Binding a strand edge on a MaoC-like domain-containing protein

An exposed β-strand edge poses a mixed chemical problem. Its backbone needs precisely aligned hydrogen-bond partners, while the side chains around it range from greasy to charged. The target here, a MaoC-like domain-containing protein, presents such an edge beside a helical surface, and the binder is a 65-residue miniprotein.

Target sequence: MSVNSADLAVGTEIGSRTLEISRADLVKYAGASGDFNPIHWNDRFAREVELPGVIAHGMFTMGAAVQLVTDWIGDPGAVVSYGTRFTKPVPVADIDGAPGAVVEVTGVVGALNNDAGTARIDLTVTLDGQKVLVKAQAVVRLT

Starting binder: RRYTLRRSVERTDEAVYLIADVYNEDGELVAQAIKRIDLHTDHIDVWINNTETGGELPSILKLAV

Structure prediction before any mutation:
Amino acid sequence: MSVNSADLAVGTEIGSRTLEISRADLVKYAGASGDFNPIHWNDRFAREVELPGVIAHGMFTMGAAVQLVTDWIGDPGAVVSYGTRFTKPVPVADIDGAPGAVVEVTGVVGALNNDAGTARIDLTVTLDGQKVLVKAQAVVRLT
Amino acid sequence: RRYTLRRSVERTDEAVYLIADVYNEDGELVAQAIKRIDLHTDHIDVWINNTETGGELPSILKLAV
């Protein structure tokens, strides 16, 4: 599936999804990224540094959220740039039979650049109705 | 394709920058990830740019420090 710039306007919704994040996901991400900071796997350490417990890597959440964009455009290589500010931690509970954290992602077209052939997608990424990323913006090349 | 990753840290009075630079086989910088940690507010900003085509930007995001 491809997206045509003629079909887009500022305000066009690209979709939404729910991200379920588990402790296992964080273990996999730690191995892949090399980020073994104990705040991502040790509840006691996280609480000692005044976190509510184990939290997701900010980069993990950022990467998972942009999948809404890459699935929509159909080409991960179309993402030219992507940036955000991490504003709140994402605690990931260790609860048998339930997701550790549930993050909601929605995306809308925030800008079009006809000369560059790009769209800026603005992502809203929330946990329990509160943003965990702000100014989460991905610029994608349209074809 | 083979890519070379170089990590660096820059410190100022105001912020710590964690930088990951990605070079292609010709030695050209083709992607960059920067994580800025503001020392006064604890805000963390991340910027990632990719000039190489081919669908690898999310994989490059695994470069996070």

The binder's fourth strand pairs with target residues Val80 to Phe86 and is followed by a loop and a helix. All structures and binding effects described here are computed, not measured. Each design is built on and compared with the incumbent, the best sequence so far. Residues belong to the binder unless marked as the target's.

1. Leu57Ala + Pro58Ala is predicted to be harmless but no improvement, so the start remains the incumbent. Of these two helix residues, only Pro58 has a steady contact, with target Pro76. Neither alanine engages the target, while Lys35 gains a contact with target Met59.

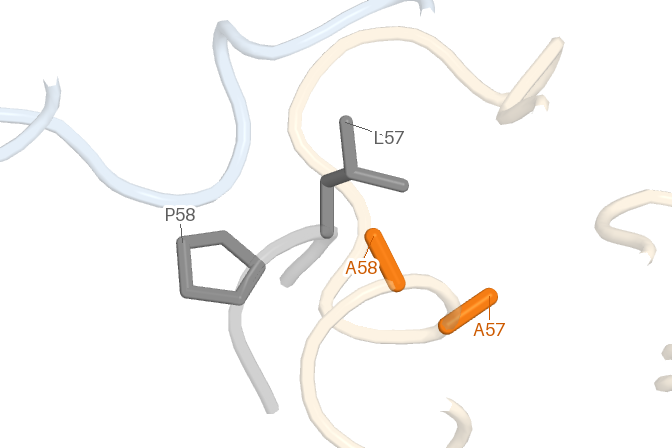
Leu57Ala + Pro58Ala, with the old binder laid onto the new pose, old side chains gray and new ones orange; target residues, blue in close-ups, are too distant to be drawn here. Throughout, dashed lines are the polar contacts of just the one model drawn; the text goes by what most predictions agree on, which may be fewer bonds.

2. Asp45Tyr + Val46Met is predicted to weaken binding greatly. In the incumbent's pairing strand, Asp45 forms a salt bridge with target Arg85, and Val46 nestles among target Met59, Met62 and Phe86. The variant cannot be placed reliably. Lost charge and crowding are both plausible causes.

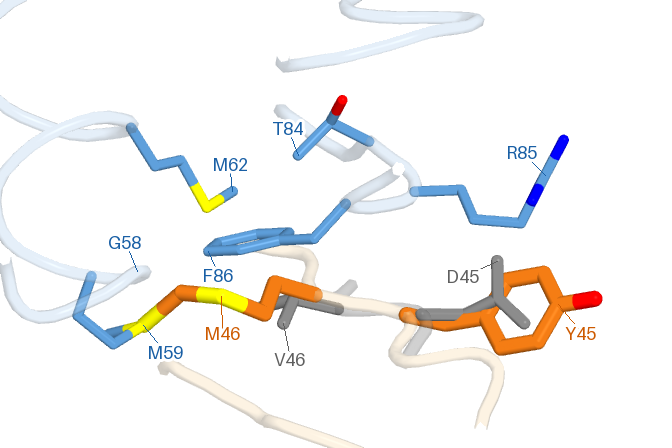
Asp45Tyr + Val46Met beside target Met59, Met62, Arg85 and Phe86.

3. With Pro58Val, predicted affinity is lower. Valine loses the contact with target Pro76, although Leu61 now meets target Gly63. Alanine loses the same contact in design 1 without a net penalty, so the contacts do not explain this result.

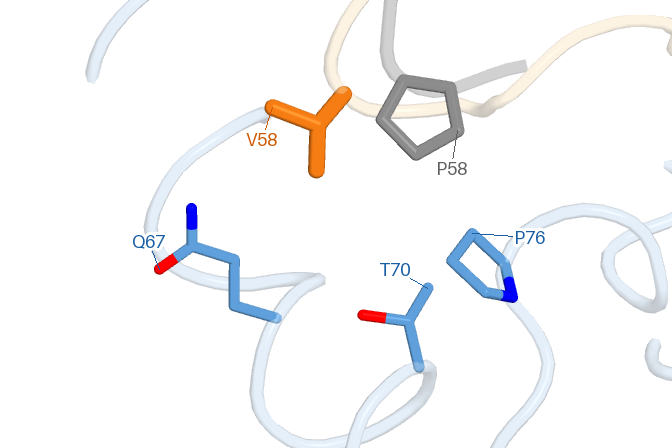
Pro58Val with target Gln67, Thr70 and Pro76.

4. Trp47Gln is predicted to improve binding, and this design becomes the incumbent. On the pairing strand, tryptophan only grazes target Tyr82 and Gly83, whereas glutamine hydrogen-bonds to target Ser81. A flexible amide probably suits this spot better than a large ring with little to rest on.

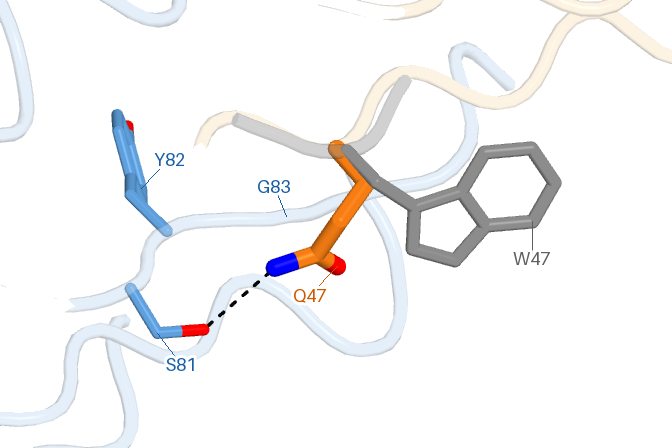
Trp47Gln opposite target Ser81, Tyr82 and Gly83.

5. Asp45Tyr alone is predicted to be harmful. Tyrosine still lies against target Arg85, but the salt bridge disappears, as does the hydrogen bond from His43 to that arginine. Aromatic packing is apparently a poor replacement for a complementary charge here.

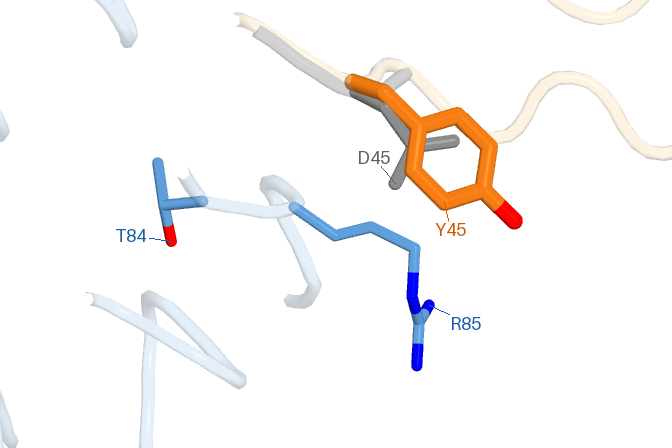
Asp45Tyr next to target Thr84 and Arg85.

6. His43Tyr leaves predicted affinity about the same and is not kept. Tyrosine preserves this strand position's packing against target Arg85 but not its hydrogen bond. Gln47 also loses its bond to target Ser81, while a new backbone hydrogen bond between Gly55 and target Gly77 may compensate.

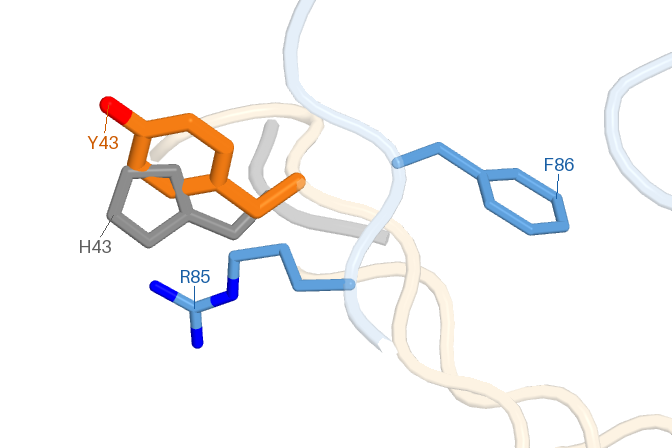
His43Tyr with target Arg85 and Phe86.

7. His43Tyr + Asn50Ile is predicted to be neutral, and the incumbent stays. At the strand's far end, isoleucine retains asparagine's backbone pairing and packing with target Val80, but drops its hydrogen bond to the backbone of target Val79. The bonds from positions 43 and 47 go again, suggesting that none of these side-chain bonds is essential.

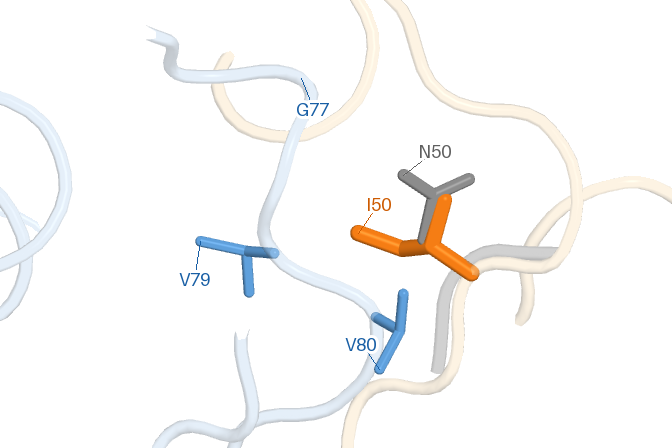
Asn50Ile near target Gly77, Val79 and Val80.

8. Asp45Glu + Ile48Phe is predicted to impair binding severely. The incumbent has the Asp45 salt bridge and backbone pairing between Ile48 and target Tyr82; the variant gives no dependable complex. Glutamate keeps the charge but adds length, and phenylalanine adds bulk, so either could disturb the fit.

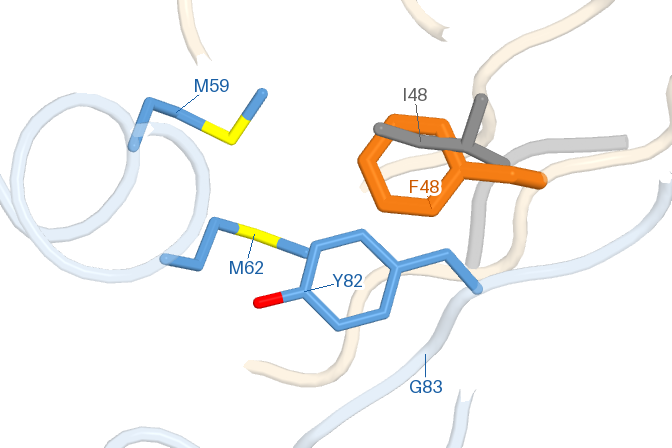
Ile48Phe, with the variant laid onto the earlier design's pose, near target Met59, Met62 and Tyr82.

9. For Gln47Trp + Ala64Trp, predicted affinity is much lower. Position 47 trades its bond to target Ser81 for glancing contacts, reversing design 4. In the helix, Trp64 reaches target Met59 where alanine has no steady partner, but that added contact does not rescue the pair.

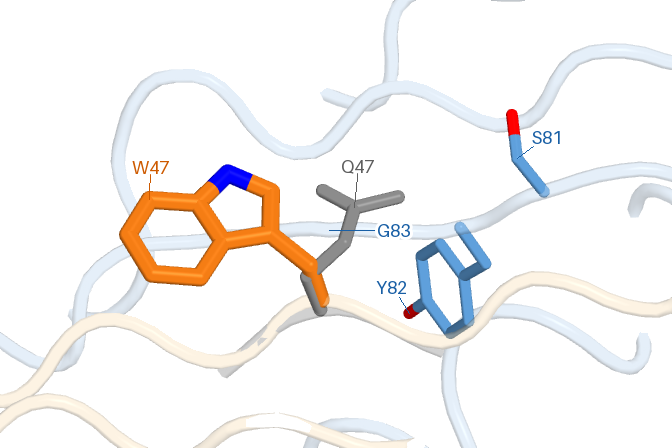
Gln47Trp alongside target Ser81, Tyr82 and Gly83.

10. Asp45His + Ile48Val is predicted to be very harmful. Histidine merely brushes target Thr84 and Arg85, with no salt bridge. Val48 keeps the backbone bond to target Tyr82, and Leu57 picks up target Val79. The missing charge probably contributes, as in design 5, though the smaller side chain at 48 may too.

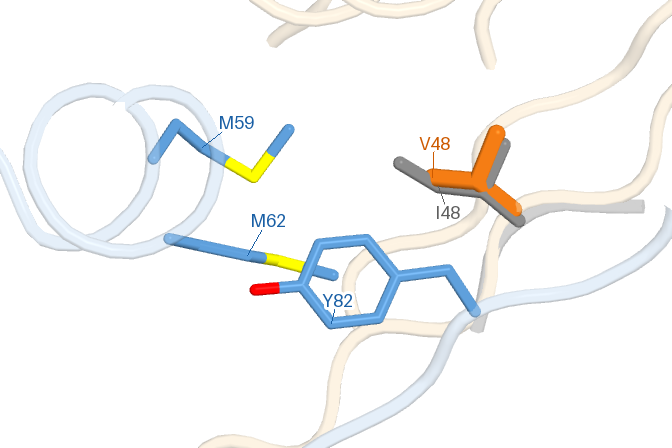
Ile48Val with target Met59, Met62 and Tyr82.

11. Asn50Leu is predicted to weaken binding sharply. Asparagine engages target Val79 and Val80, whereas the leucine variant has no convincing bound arrangement. Losing the amide is unlikely to be the whole reason, since isoleucine is tolerated in design 7. The difference may lie in how the two isomers branch.

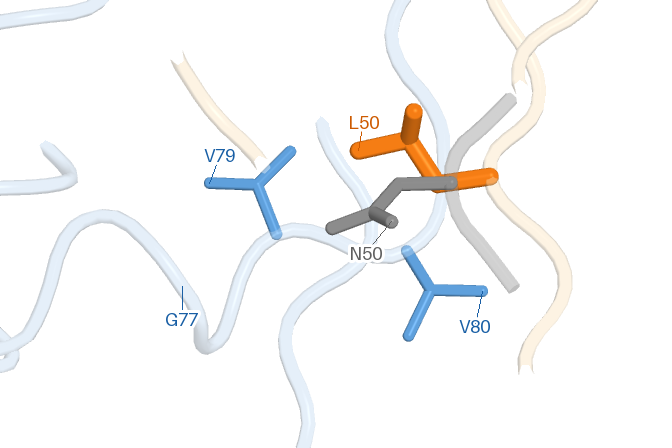
Asn50Leu beside target Gly77, Val79 and Val80.

12. Ile44Thr is predicted to be harmless, without displacing the incumbent. Both residues pair with the backbone of target Phe86 and rest against that residue, although the variant lacks the Gln47 bond to target Ser81. This strand position seems not to need a fully hydrophobic side chain.

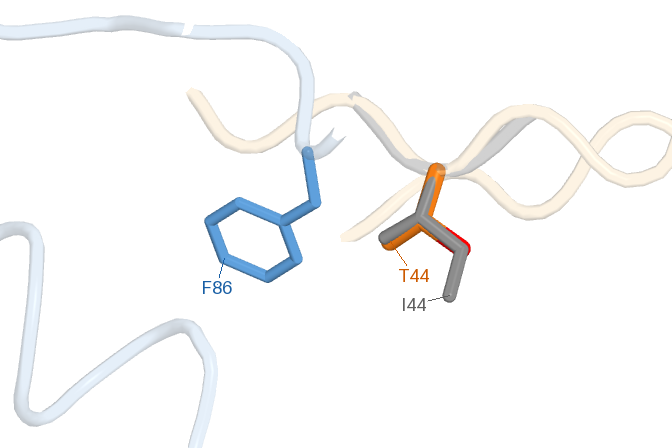
Ile44Thr against target Phe86.

13. Predicted affinity is far lower with Asp45Ser + Leu61Val. Serine cannot form the salt bridge to target Arg85, while Leu61, in the helix, has no steady target contact to lose. That points toward position 45, but the variant yields no trustworthy complex, and valine could also unsettle the helix.

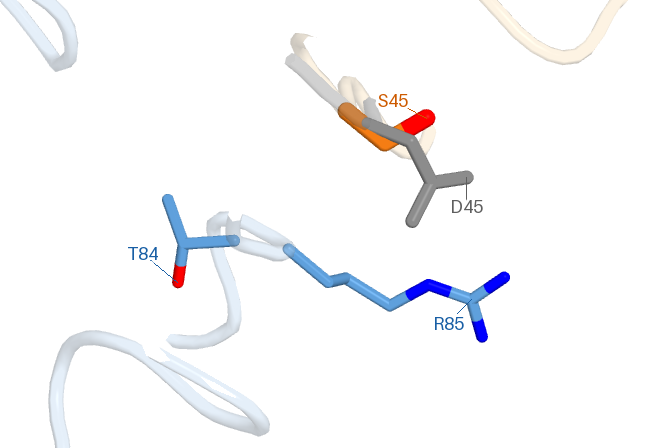
Asp45Ser, with the variant laid onto the earlier design's pose, by target Thr84 and Arg85.

14. Thr53Lys + Pro58Leu is predicted to strengthen binding, and both substitutions are carried forward. Loop position 53 only skims target Arg141 before and after. Leu58 packs against target Val79, where the outgoing incumbent's proline has no steady contact. Lys62 gains a hydrogen bond to the backbone of target Gly63, while Gln47 and Asn50 lose theirs to target Ser81 and Val79. The new nonpolar contact is a plausible cause, but neither substitution is tested alone.

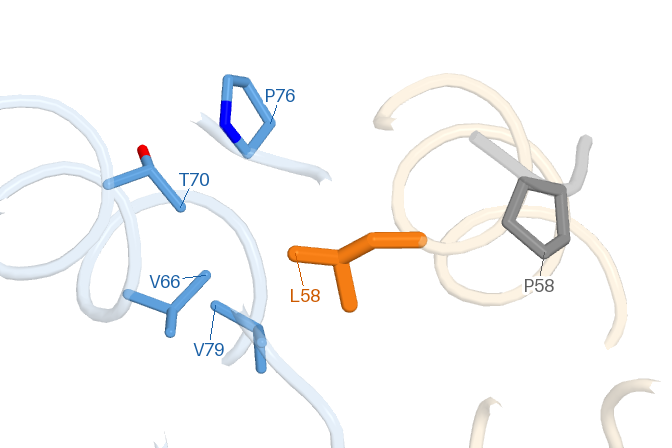
Pro58Leu, with the old binder laid onto the new pose, among target Val66, Thr70, Pro76 and Val79.

15. Lys62Leu is predicted to be helpful and joins the incumbent. This helix position keeps its backbone hydrogen bond to target Tyr29 and gives up lysine's bond to target Gly63. Its packing spreads from target Gly63 to include target Met62 and Tyr82. A thioether and an aromatic ring likely make better neighbors for leucine than for a charged amine.

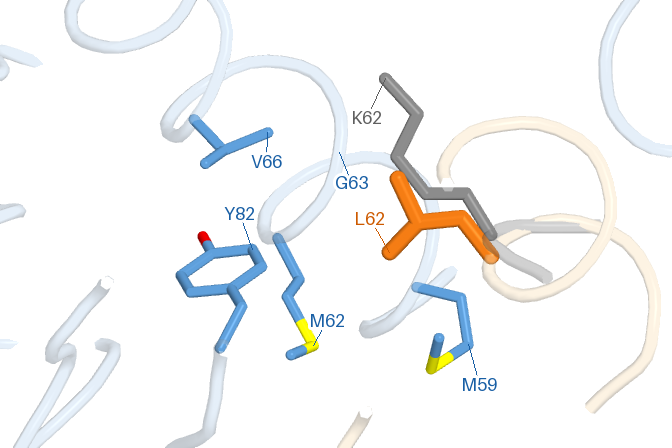
Lys62Leu among target Met59, Met62, Gly63, Val66 and Tyr82.

16. Ile44Glu makes little difference to predicted binding, so isoleucine stays. Glutamate maintains both the backbone pairing and the packing with target Phe86. As with threonine, the main chain appears to do most of the work.

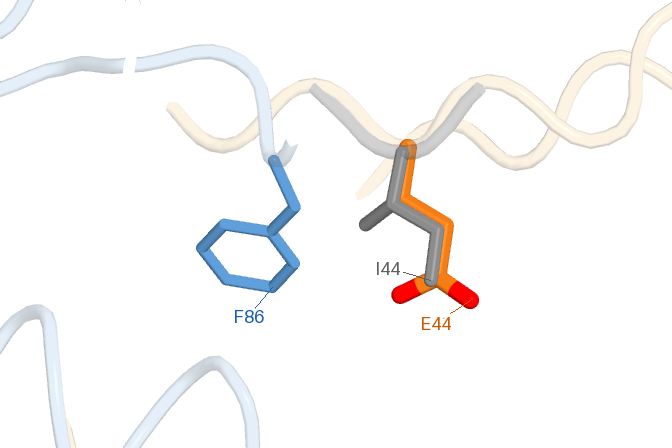
Ile44Glu next to target Phe86.

17. Ile44Asp + Ile48Ala is predicted to impair binding. Both positions keep their contacts, with target Phe86 and Tyr82 respectively. Elsewhere, Gln47 and Asn49 gain hydrogen bonds to target Ser81, but His43 loses its bond to target Arg85, and Leu62 loses its hold on target Tyr29 and Gly63. Aspartate and alanine both favor strands less than isoleucine does, which may shift the interface.

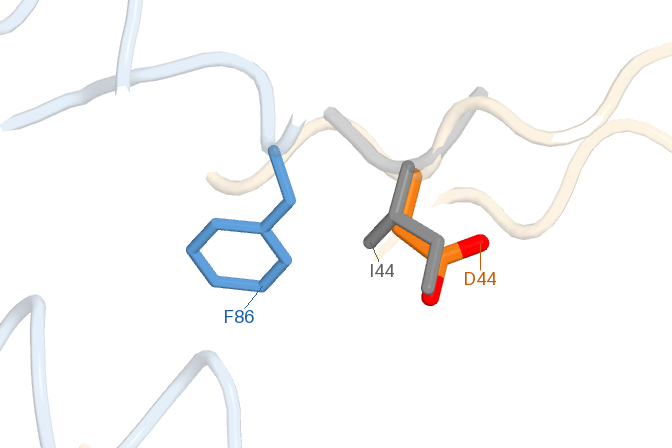
Ile44Asp beside target Phe86.

The best overall is design 15, which carries Trp47Gln + Thr53Lys + Pro58Leu + Lys62Leu. Its predicted affinity is much higher than the start's, and its interface is modelled with confidence.

Final binder: RRYTLRRSVERTDEAVYLIADVYNEDGELVAQAIKRIDLHTDHIDVQINNTEKGGELLSILLLAV

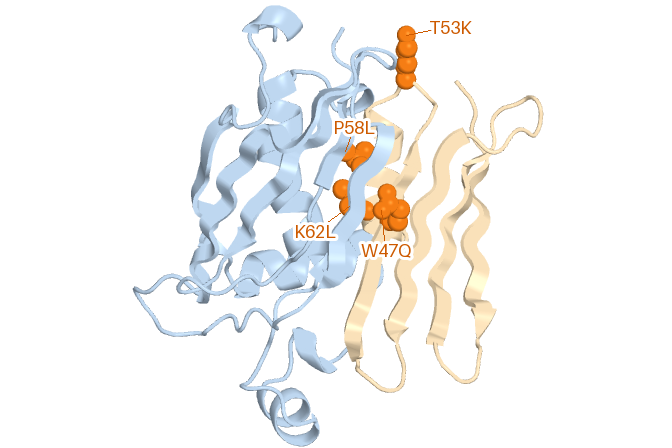
The whole final complex, with the target pale blue, the binder pale orange and side chains that differ from the start as orange spheres.

The predictions favor a binder that pairs its backbone at positions 44, 46, 48 and 50 with target Phe86, Thr84, Tyr82 and Val80. Along that strand, they favor aspartate at 45 facing target Arg85, and glutamine over tryptophan at 47, although the glutamine's hydrogen bond does not persist in the final model. Val46, against target Met59, Met62 and Phe86, and Ile48 are safest retained, bearing in mind that they are changed only in pairs. Position 43 accepts tyrosine, and 44 accepts threonine or glutamate.

Beyond the strand, the models favor nonpolar helix contacts: Leu62 against target Met62, Gly63 and Tyr82, and Leu58 against target Val79, the latter introduced together with Lys53, which ends up against target Arg141. Leu63 covers target Tyr29, Ala32 and Ser33, and Val65 meets target Met59, though neither is varied. The predictions argue against removing the charge at 45, placing leucine at 50 or valine at 58, and assuming that one hydrophobic side chain can stand in for another.